The most distinctive residue of this site is a loop phenylalanine, set in the sequence between an aspartate and a tyrosine. It offers a binder a broad greasy surface with a negative charge right beside it. The target is the DUF7448 domain-containing protein from Corynebacterium, and the binder is a nanobody. Nothing here has been made or tested in a laboratory: structures, rankings and binding effects are all computed.

Target sequence: MSIQETLTKHLIGRRITTVDGGTLTLDDGTTLRLYESTYACCAGASGEWKILDPDRLEAAITHVEFESDGYKDFYTRVTTCRITILHKQNPIALGDGHAHSGNDGSYFSALSLEITVDGTIVHDEEVISA

Starting nanobody: EVQLVESGGGLVRAGGSLRLSCAASLRGYNINRASFGWFRQDPGKEREFVAAIIWKIGHTSYPDSVKGRFTISKDNARNAVYLQMNNLKPEDTAVYYCAVLVEIPGTNEYPDYWGQGTQVTVSS

In silico complex, binder last:
Amino acid sequence: MSIQETLTKHLIGRRITTVDGGTLTLDDGTTLRLYESTYACCAGASGEWKILDPDRLEAAITHVEFESDGYKDFYTRVTTCRITILHKQNPIALGDGHAHSGNDGSYFSALSLEITVDGTIVHDEEVISA
Amino acid sequence: EVQLVESGGGLVRAGGSLRLSCAASLRGYNINRASFGWFRQDPGKEREFVAAIIWKIGHTSYPDSVKGRFTISKDNARNAVYLQMNNLKPEDTAVYYCAVLVEIPGTNEYPDYWGQGTQVTVSS
């Protein structure tokens, strides 16, 4: 199941209650947590959620988009992702993540998405790595 | 076509500061897919990495030898990259080069291009 399909399954029809750093909480208590799942040395990954339109949090989520991209400089790699949560055509929240391979490109990191429903982890898989 | 023009080099006393500039023209390349860097070279030695920035996302990198003293930055409006050098030491004396790593569209090739260099001399 793709990240797009997983997000659609758990977000569509729900409403956002709160965001706190890397954790998004829905009206049924479901949480979506972006977290650093793997790292070595000076490589690292991080993710966070932010509300774009607080006036629309009472509206149900109707669409979600996932995109990612990779960048290279002289000695390191960086991968980024963005999750866009929408009501109809209006973005209401973003999830942003990044992972990098350390100062000399020799290391590895990964950012994962953990989804918890009723206290049970139902999804825990890598979203991006570098 | 890639053109990089460095400026801002000169003579400065130890402990002083200097700011280098690099004006970029990247015809045929997407600057949002490019990374810029500063390198330096003493005569008879290999070029040494000094700083890098990924243009689109602003990610920066430095070796330990300059970390905390040097800062790379960019100006989106001018397509320019800067190197702020603080607390300069005689061992920082070198020719400083601006470089860019570009992506060839539709490939996994990342050629690099270099400026002509600007001399920085730090006197004791």

Numbering runs sequentially along each chain, so nanobody positions may differ from the usual antibody schemes. On the target, the phenylalanine is Phe74, flanked by Asp73 and Tyr75. Strand residues Asp69 to Lys72 lead into this loop, and Val78, Thr80, His98 and His100 extend the site.

In the starting model, the binder's Arg33 (CDR1) forms a salt bridge with target Asp69 and hydrogen-bonds to the backbone of Gly70. Its neighbor Ser35 hydrogen-bonds to the backbone of Lys72. From CDR2, Ile54, Lys56 and Ile57 cover Tyr71, with the two isoleucines also reaching Val78. Leu101 in CDR3 lies against Lys72, Asp73 and Phe74, while framework residues Phe39 and Phe49 add aromatic contacts to the loop.

### Candidate 1: Phe36Trp and Ile54Lys

Phe36Trp in CDR1 and Ile54Lys in CDR2 are tested together, and the pair ranks far lower than the starting design. Phe36 makes only slight contact with target Phe74, whereas Ile54 sits against Tyr71, Asp73 and Val78. The variant has no reliable modelled pose, so its new contacts are unknown. A plausible reason is that lysine brings a charge to a largely nonpolar contact, but the pair does not separate the two effects. The start remains the best design so far.

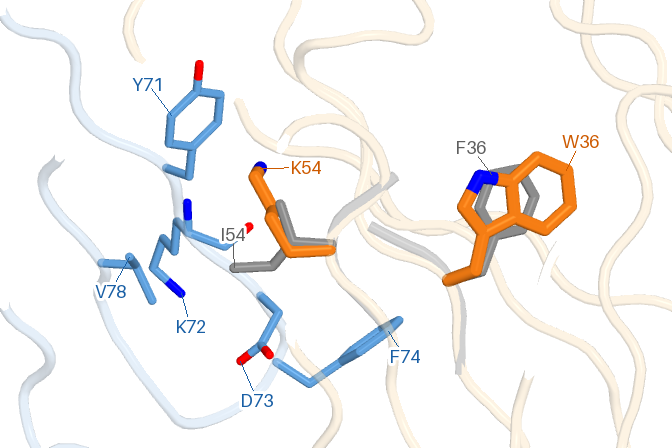
Phe36Trp and Ile54Lys laid onto the earlier design's pose, with the old side chains gray, the new ones orange and target residues including Tyr71, Asp73, Phe74 and Val78 blue. Throughout, dashed lines are the polar contacts of just the one model drawn; only those that persist from model to model count as bonds in the text.

### Candidate 2: Ser35Glu and Leu101Phe

Ser35Glu in CDR1 and Leu101Phe in CDR3 are predicted to be strongly deleterious as a pair. Before the change, Ser35 hydrogen-bonds to the backbone of target Lys72 and touches Asp73, and Leu101 covers Lys72, Asp73 and Phe74. No trustworthy pose shows what replaces these contacts. Glutamate may suffer from placing a negative charge near Asp73, though the part played by phenylalanine is unresolved. Neither mutation is kept.

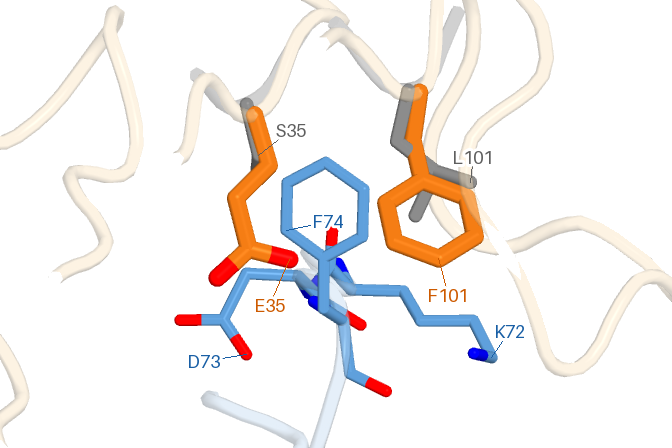
Ser35Glu and Leu101Phe laid onto the earlier design's pose, near target Lys72, Asp73 and Phe74.

### Candidate 3: Ser35Thr and Ile57Tyr

Combining Ser35Thr in CDR1 with Ile57Tyr in CDR2 gives a candidate that ranks far lower. Threonine retains serine's hydroxyl but is larger. Tyrosine replaces an isoleucine that contacts target Tyr71, Val78 and Thr80. The model does not settle on a dependable interface, so the fate of these contacts cannot be read. Added bulk at both positions is a possible cause, with no way here to divide the blame. The starting design still leads.

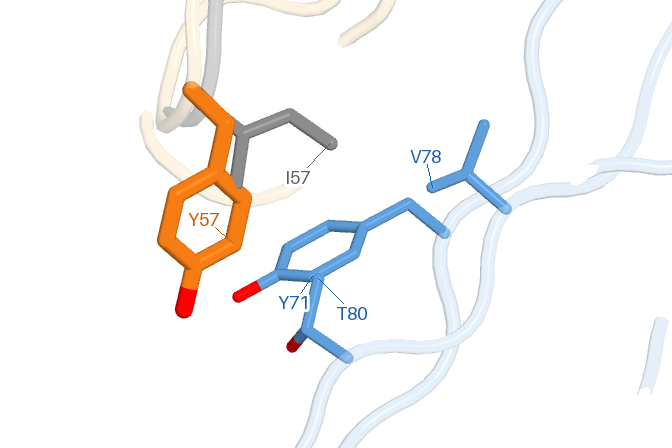
Ile57Tyr laid onto the earlier design's pose, near target Tyr71, Val78 and Thr80.

### Candidate 4: Lys56Leu

Lys56Leu, a single mutation in CDR2, is predicted to be strongly deleterious. Lys56 rests against target Tyr71, and leucine might seem able to do the same without a charge. The variant's pose is too uncertain to show whether it does. The result suggests that lysine's length or positive charge matters here, although the contacts cannot say which. Lys56 stays.

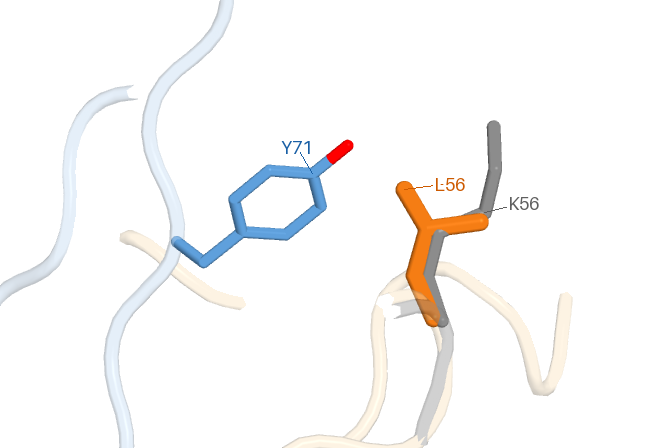
Lys56Leu laid onto the earlier design's pose, near target Tyr71.

### Candidate 5: Val100Ser

Val100Ser in CDR3 ranks higher than the start and becomes the best design so far. Valine and serine both make only marginal contact with target Phe74, so the direct contact does not explain the gain. The differences lie elsewhere on the binder: Phe49 now reaches Phe74, Ala52 meets Asp73 and Ile54 touches Lys72, while Phe39 gives up Tyr75. Serine is smaller and more polar than valine, which may favor this slightly rearranged interface. Ser100 is carried forward.

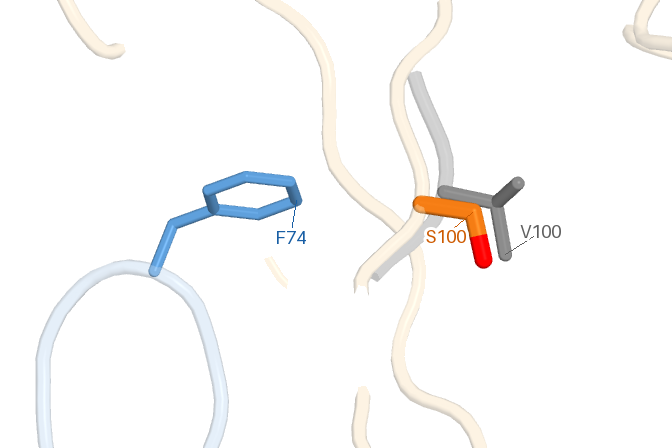
Val100Ser near target Phe74.

### Candidate 6: Leu101Val

Leu101Val in CDR3 ranks far lower than the design carrying Ser100. Leu101 covers target Asp73 and Phe74; the shorter valine keeps only Phe74. The larger change is in CDR1, where Arg33 loses both its salt bridge with Asp69 and its hydrogen bond to the backbone of Gly70. Ala52 and Pro111 pick up Phe74, but Ala52 lets go of Asp73. The loss of the charged pairing is a likely contributor to the drop. Leu101 is retained.

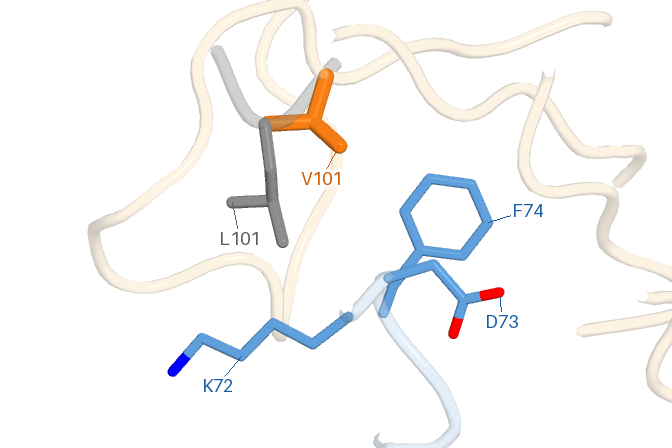
Leu101Val near target Lys72, Asp73 and Phe74.

### Candidate 7: Leu101Ile

Leu101Ile, at the same CDR3 position, is predicted to be deleterious, though less severely than valine. Isoleucine keeps leucine's contacts with target Asp73 and Phe74 and adds one with Lys72. On contacts alone it should hold its place, so they do not explain the lower rank. Leucine and isoleucine are equally greasy and differ in shape, which may be what counts. The best design so far keeps leucine.

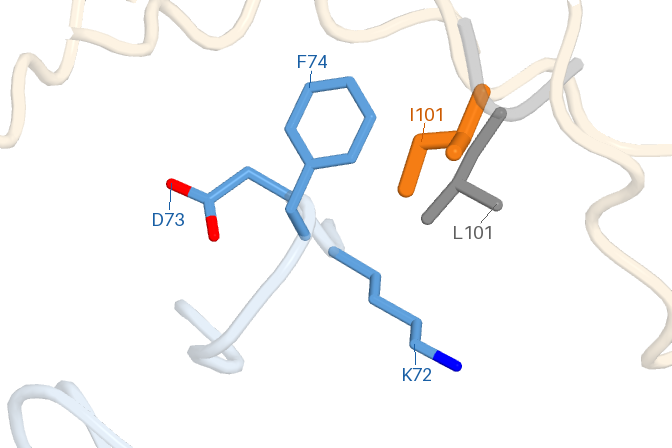
Leu101Ile near target Lys72, Asp73 and Phe74.

### Candidate 8: His59Trp

His59Trp in CDR2 is predicted to be beneficial and replaces the previous best. His59 lies against target Val78 and His100; tryptophan keeps both and extends to His98. There is a cost, since Phe49 loses Phe74 and Ser61 loses Tyr75. The larger aromatic surface over Val78 and the two histidines probably outweighs those losses. Trp59 joins Ser100 in the best design so far.

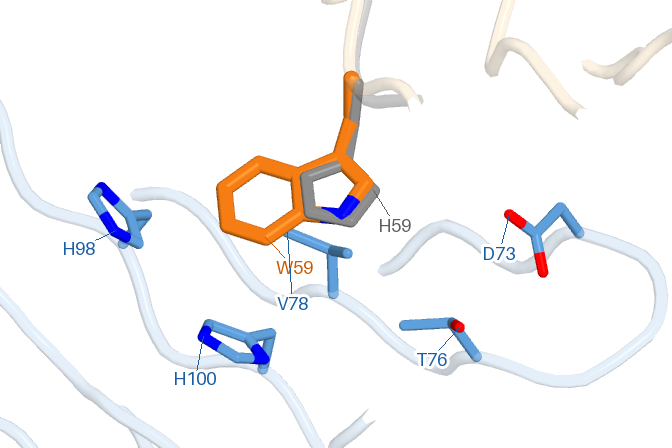
His59Trp near target Val78, His98 and His100.

### Candidate 9: Phe36Val and Ile104Glu

Phe36Val in CDR1 and Ile104Glu in CDR3 together rank higher, and both are carried forward. Phe36 only grazes target Phe74, and valine has no lasting contact; position 104 has none before or after. Other binder residues shift instead: Phe49 regains Phe74, Ser61 regains Tyr75 and Asp112 reaches Phe74, while Leu101 gives up Lys72. The benefit therefore seems indirect, and the pair does not show which mutation provides it.

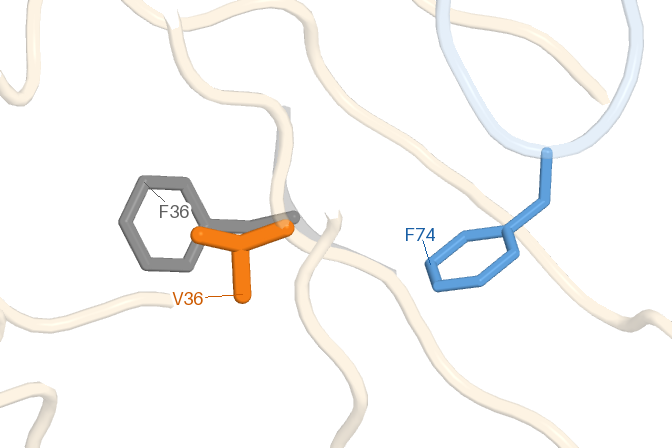
Phe36Val near target Phe74.

### Candidate 10: Asp112Leu

Asp112Leu in CDR3 ranks lower than the best design so far. Both aspartate and leucine touch target Phe74, and the variant even gains contacts from Ala52 to Phe74 and from Leu101 to Lys72. These contacts do not account for the result. Leucine does remove a negative charge, which may matter in a way the contacts do not capture. Asp112 stays.

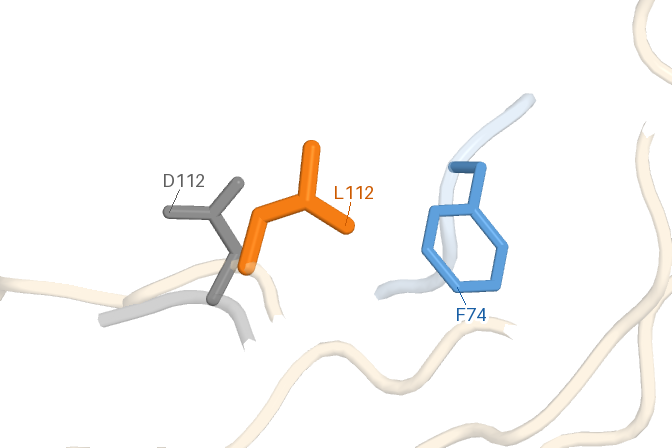
Asp112Leu near target Phe74.

### Candidate 11: Ser35Thr

Ser35Thr in CDR1, now tested alone, is predicted to be strongly deleterious. Threonine preserves the hydrogen bond to the backbone of target Lys72 and the contact with Asp73, and adds Phe74. Around it, however, Ile54 loses Lys72 and Asp112 loses Phe74. Keeping the hydroxyl is evidently not enough, and the extra bulk is the likely problem. Serine remains in the best design so far.

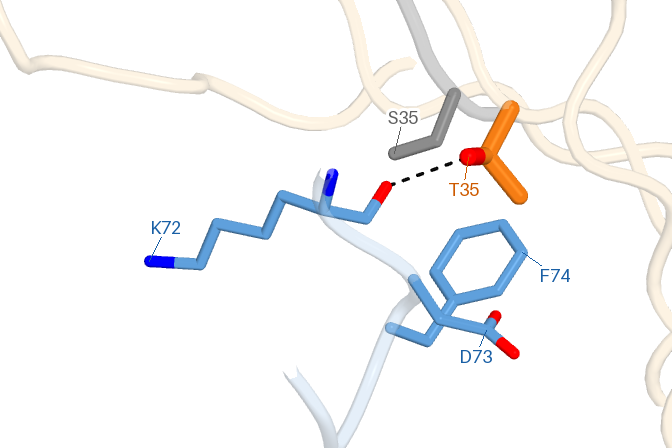
Ser35Thr near target Lys72, Asp73 and Phe74.

### Candidate 12: Ser35Asp and Ile54Lys

Ser35Asp in CDR1 and Ile54Lys in CDR2 form a pair that ranks far lower. They replace the serine that bonds to the backbone of target Lys72 and an isoleucine that contacts Tyr71, Lys72, Asp73 and Val78. The modelled pose is not reliable enough to assign new contacts. Both mutations risk repulsion between like charges, Asp35 with target Asp73 and Lys54 with target Lys72, but their effects cannot be separated. Both are dropped.

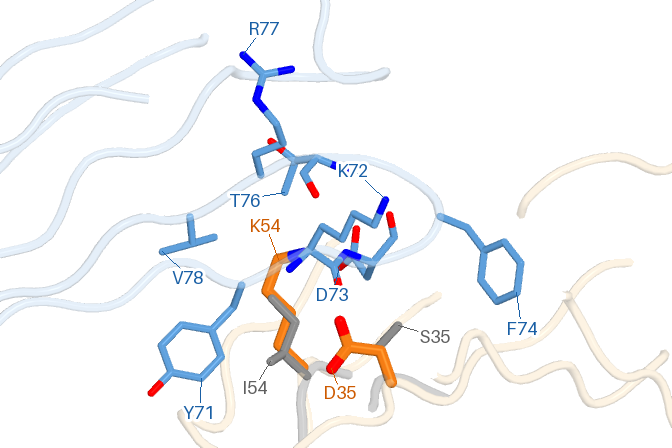
Ser35Asp and Ile54Lys laid onto the earlier design's pose, near target residues including Tyr71, Lys72, Asp73 and Val78.

### Candidate 13: Arg33His and Ile57Val

Arg33His in CDR1 with Ile57Val in CDR2 is predicted to be deleterious. Histidine still hydrogen-bonds to target Asp69 and touches Tyr71, but the salt bridge and the hydrogen bond to the backbone of Gly70 are gone. Valine keeps Tyr71 and loses Val78 and Thr80. Weaker polar pairing and less greasy coverage both fit the lower rank, without showing which matters more. Arg33 and Ile57 are kept.

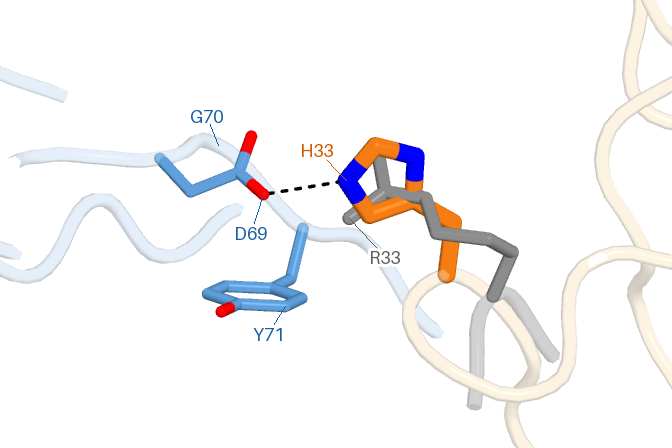
Arg33His near target Asp69, Gly70 and Tyr71.

### Candidate 14: Arg33Lys and Ser35Gly

Arg33Lys and Ser35Gly, both in CDR1, rank far lower together. Lysine maintains the salt bridge with target Asp69 and the hydrogen bond to the backbone of Gly70, but no longer covers Tyr71. Glycine has no side chain to bond to the backbone of Lys72, and only slight contact remains there. Leu101 gains Lys72 in return. The missing hydroxyl is a plausible cause, though lysine's share is not isolated. The best design so far is unchanged.

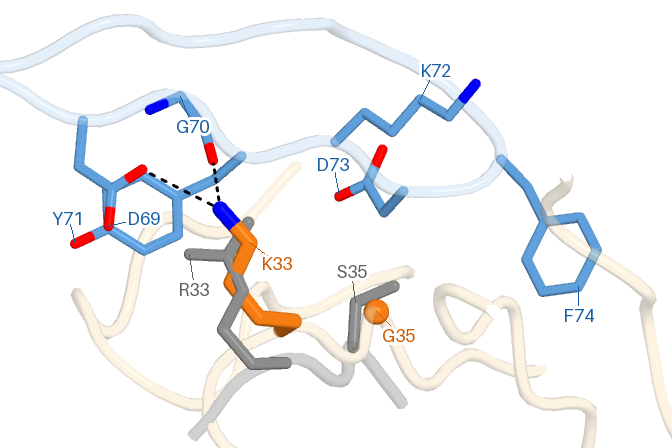
Arg33Lys and Ser35Gly near target residues including Asp69, Gly70, Tyr71, Lys72 and Asp73.

### Candidate 15: Trp59Tyr

Trp59Tyr in CDR2 is predicted to be strongly deleterious. Tyrosine stays against target Val78 and His100 and gains Thr76, but it loses His98, and Asp112 loses Phe74. Tyrosine is aromatic too, so the smaller ring surface is the likelier weakness. Trp59 holds its place.

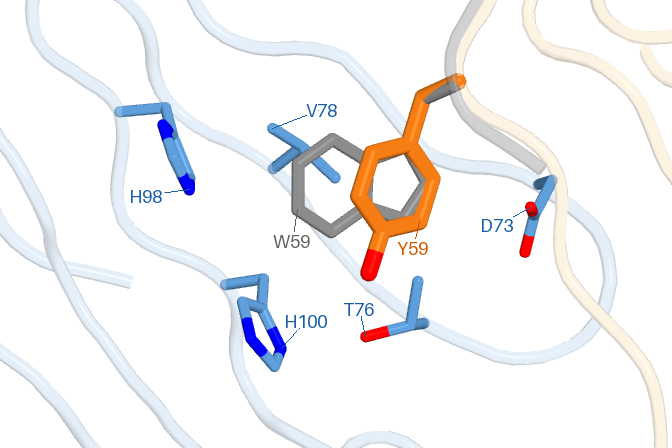
Trp59Tyr near target Thr76, Val78, His98 and His100.

### Candidate 16: Leu101Glu

Leu101Glu in CDR3 ranks lower. Glutamate gains a salt bridge with target Lys72 and still touches Phe74, but gives up Asp73. Ser35 also loses its hydrogen bond to the backbone of Lys72, and Asp112 loses Phe74. The new charge pair apparently does not repay those losses. Leu101 remains.

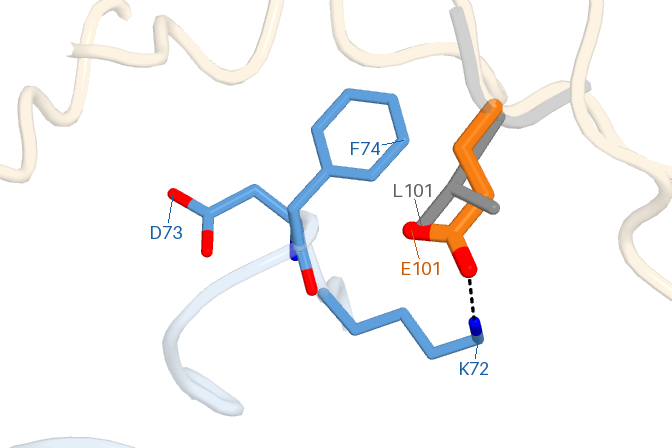
Leu101Glu near target Lys72, Asp73 and Phe74.

### The overall best and what this target wants

The overall best is the design from candidate 9, which combines Val100Ser, His59Trp, Phe36Val and Ile104Glu. It is predicted to rank far higher than the start, with a confident modelled interface.

Final nanobody: EVQLVESGGGLVRAGGSLRLSCAASLRGYNINRASVGWFRQDPGKEREFVAAIIWKIGWTSYPDSVKGRFTISKDNARNAVYLQMNNLKPEDTAVYYCASLVEEPGTNEYPDYWGQGTQVTVSS

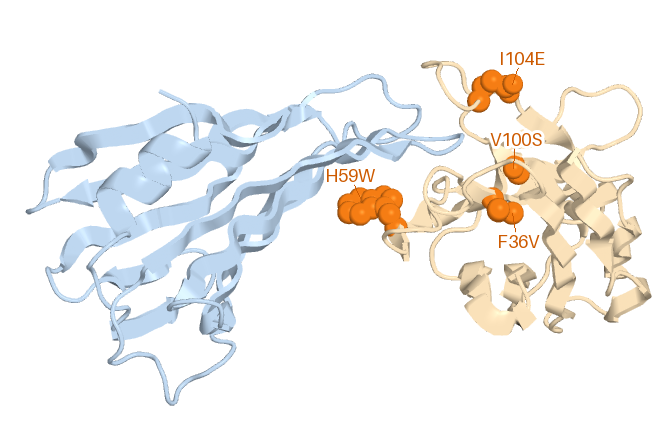
The whole final complex, with the target pale blue, the binder pale orange and the side chains that differ from the start shown as orange spheres.

The predictions favor a binder that joins a polar anchor to a greasy, aromatic surface. At position 33, arginine serves target Asp69, Gly70 and Tyr71 together; histidine and lysine appear only in poorer pairs, so the preference is likely but not isolated. At position 35, the favored residue is serine, small and with a hydroxyl. Threonine alone ranks far lower, and glutamate, aspartate and glycine all fall within unsuccessful pairs.

In CDR2, the predictions favor tryptophan at 59, over Val78, His98 and His100, and lysine rather than leucine at 56, beside Tyr71. Isoleucine is the safer choice at 54 and 57, though their replacements were never tested alone. In CDR3, leucine at 101 suits Asp73 and Phe74 better than valine, isoleucine or glutamate, while phenylalanine there remains unresolved. Aspartate at 112 is preferred to leucine.

Residues at the edge of the interface can matter as well: serine at 100 helps with little direct contact, and valine at 36 with glutamate at 104 helps as a pair. What the predictions advise against is bulk or negative charge at 35, a smaller ring at 59, and trading Leu101 for a new salt bridge with Lys72.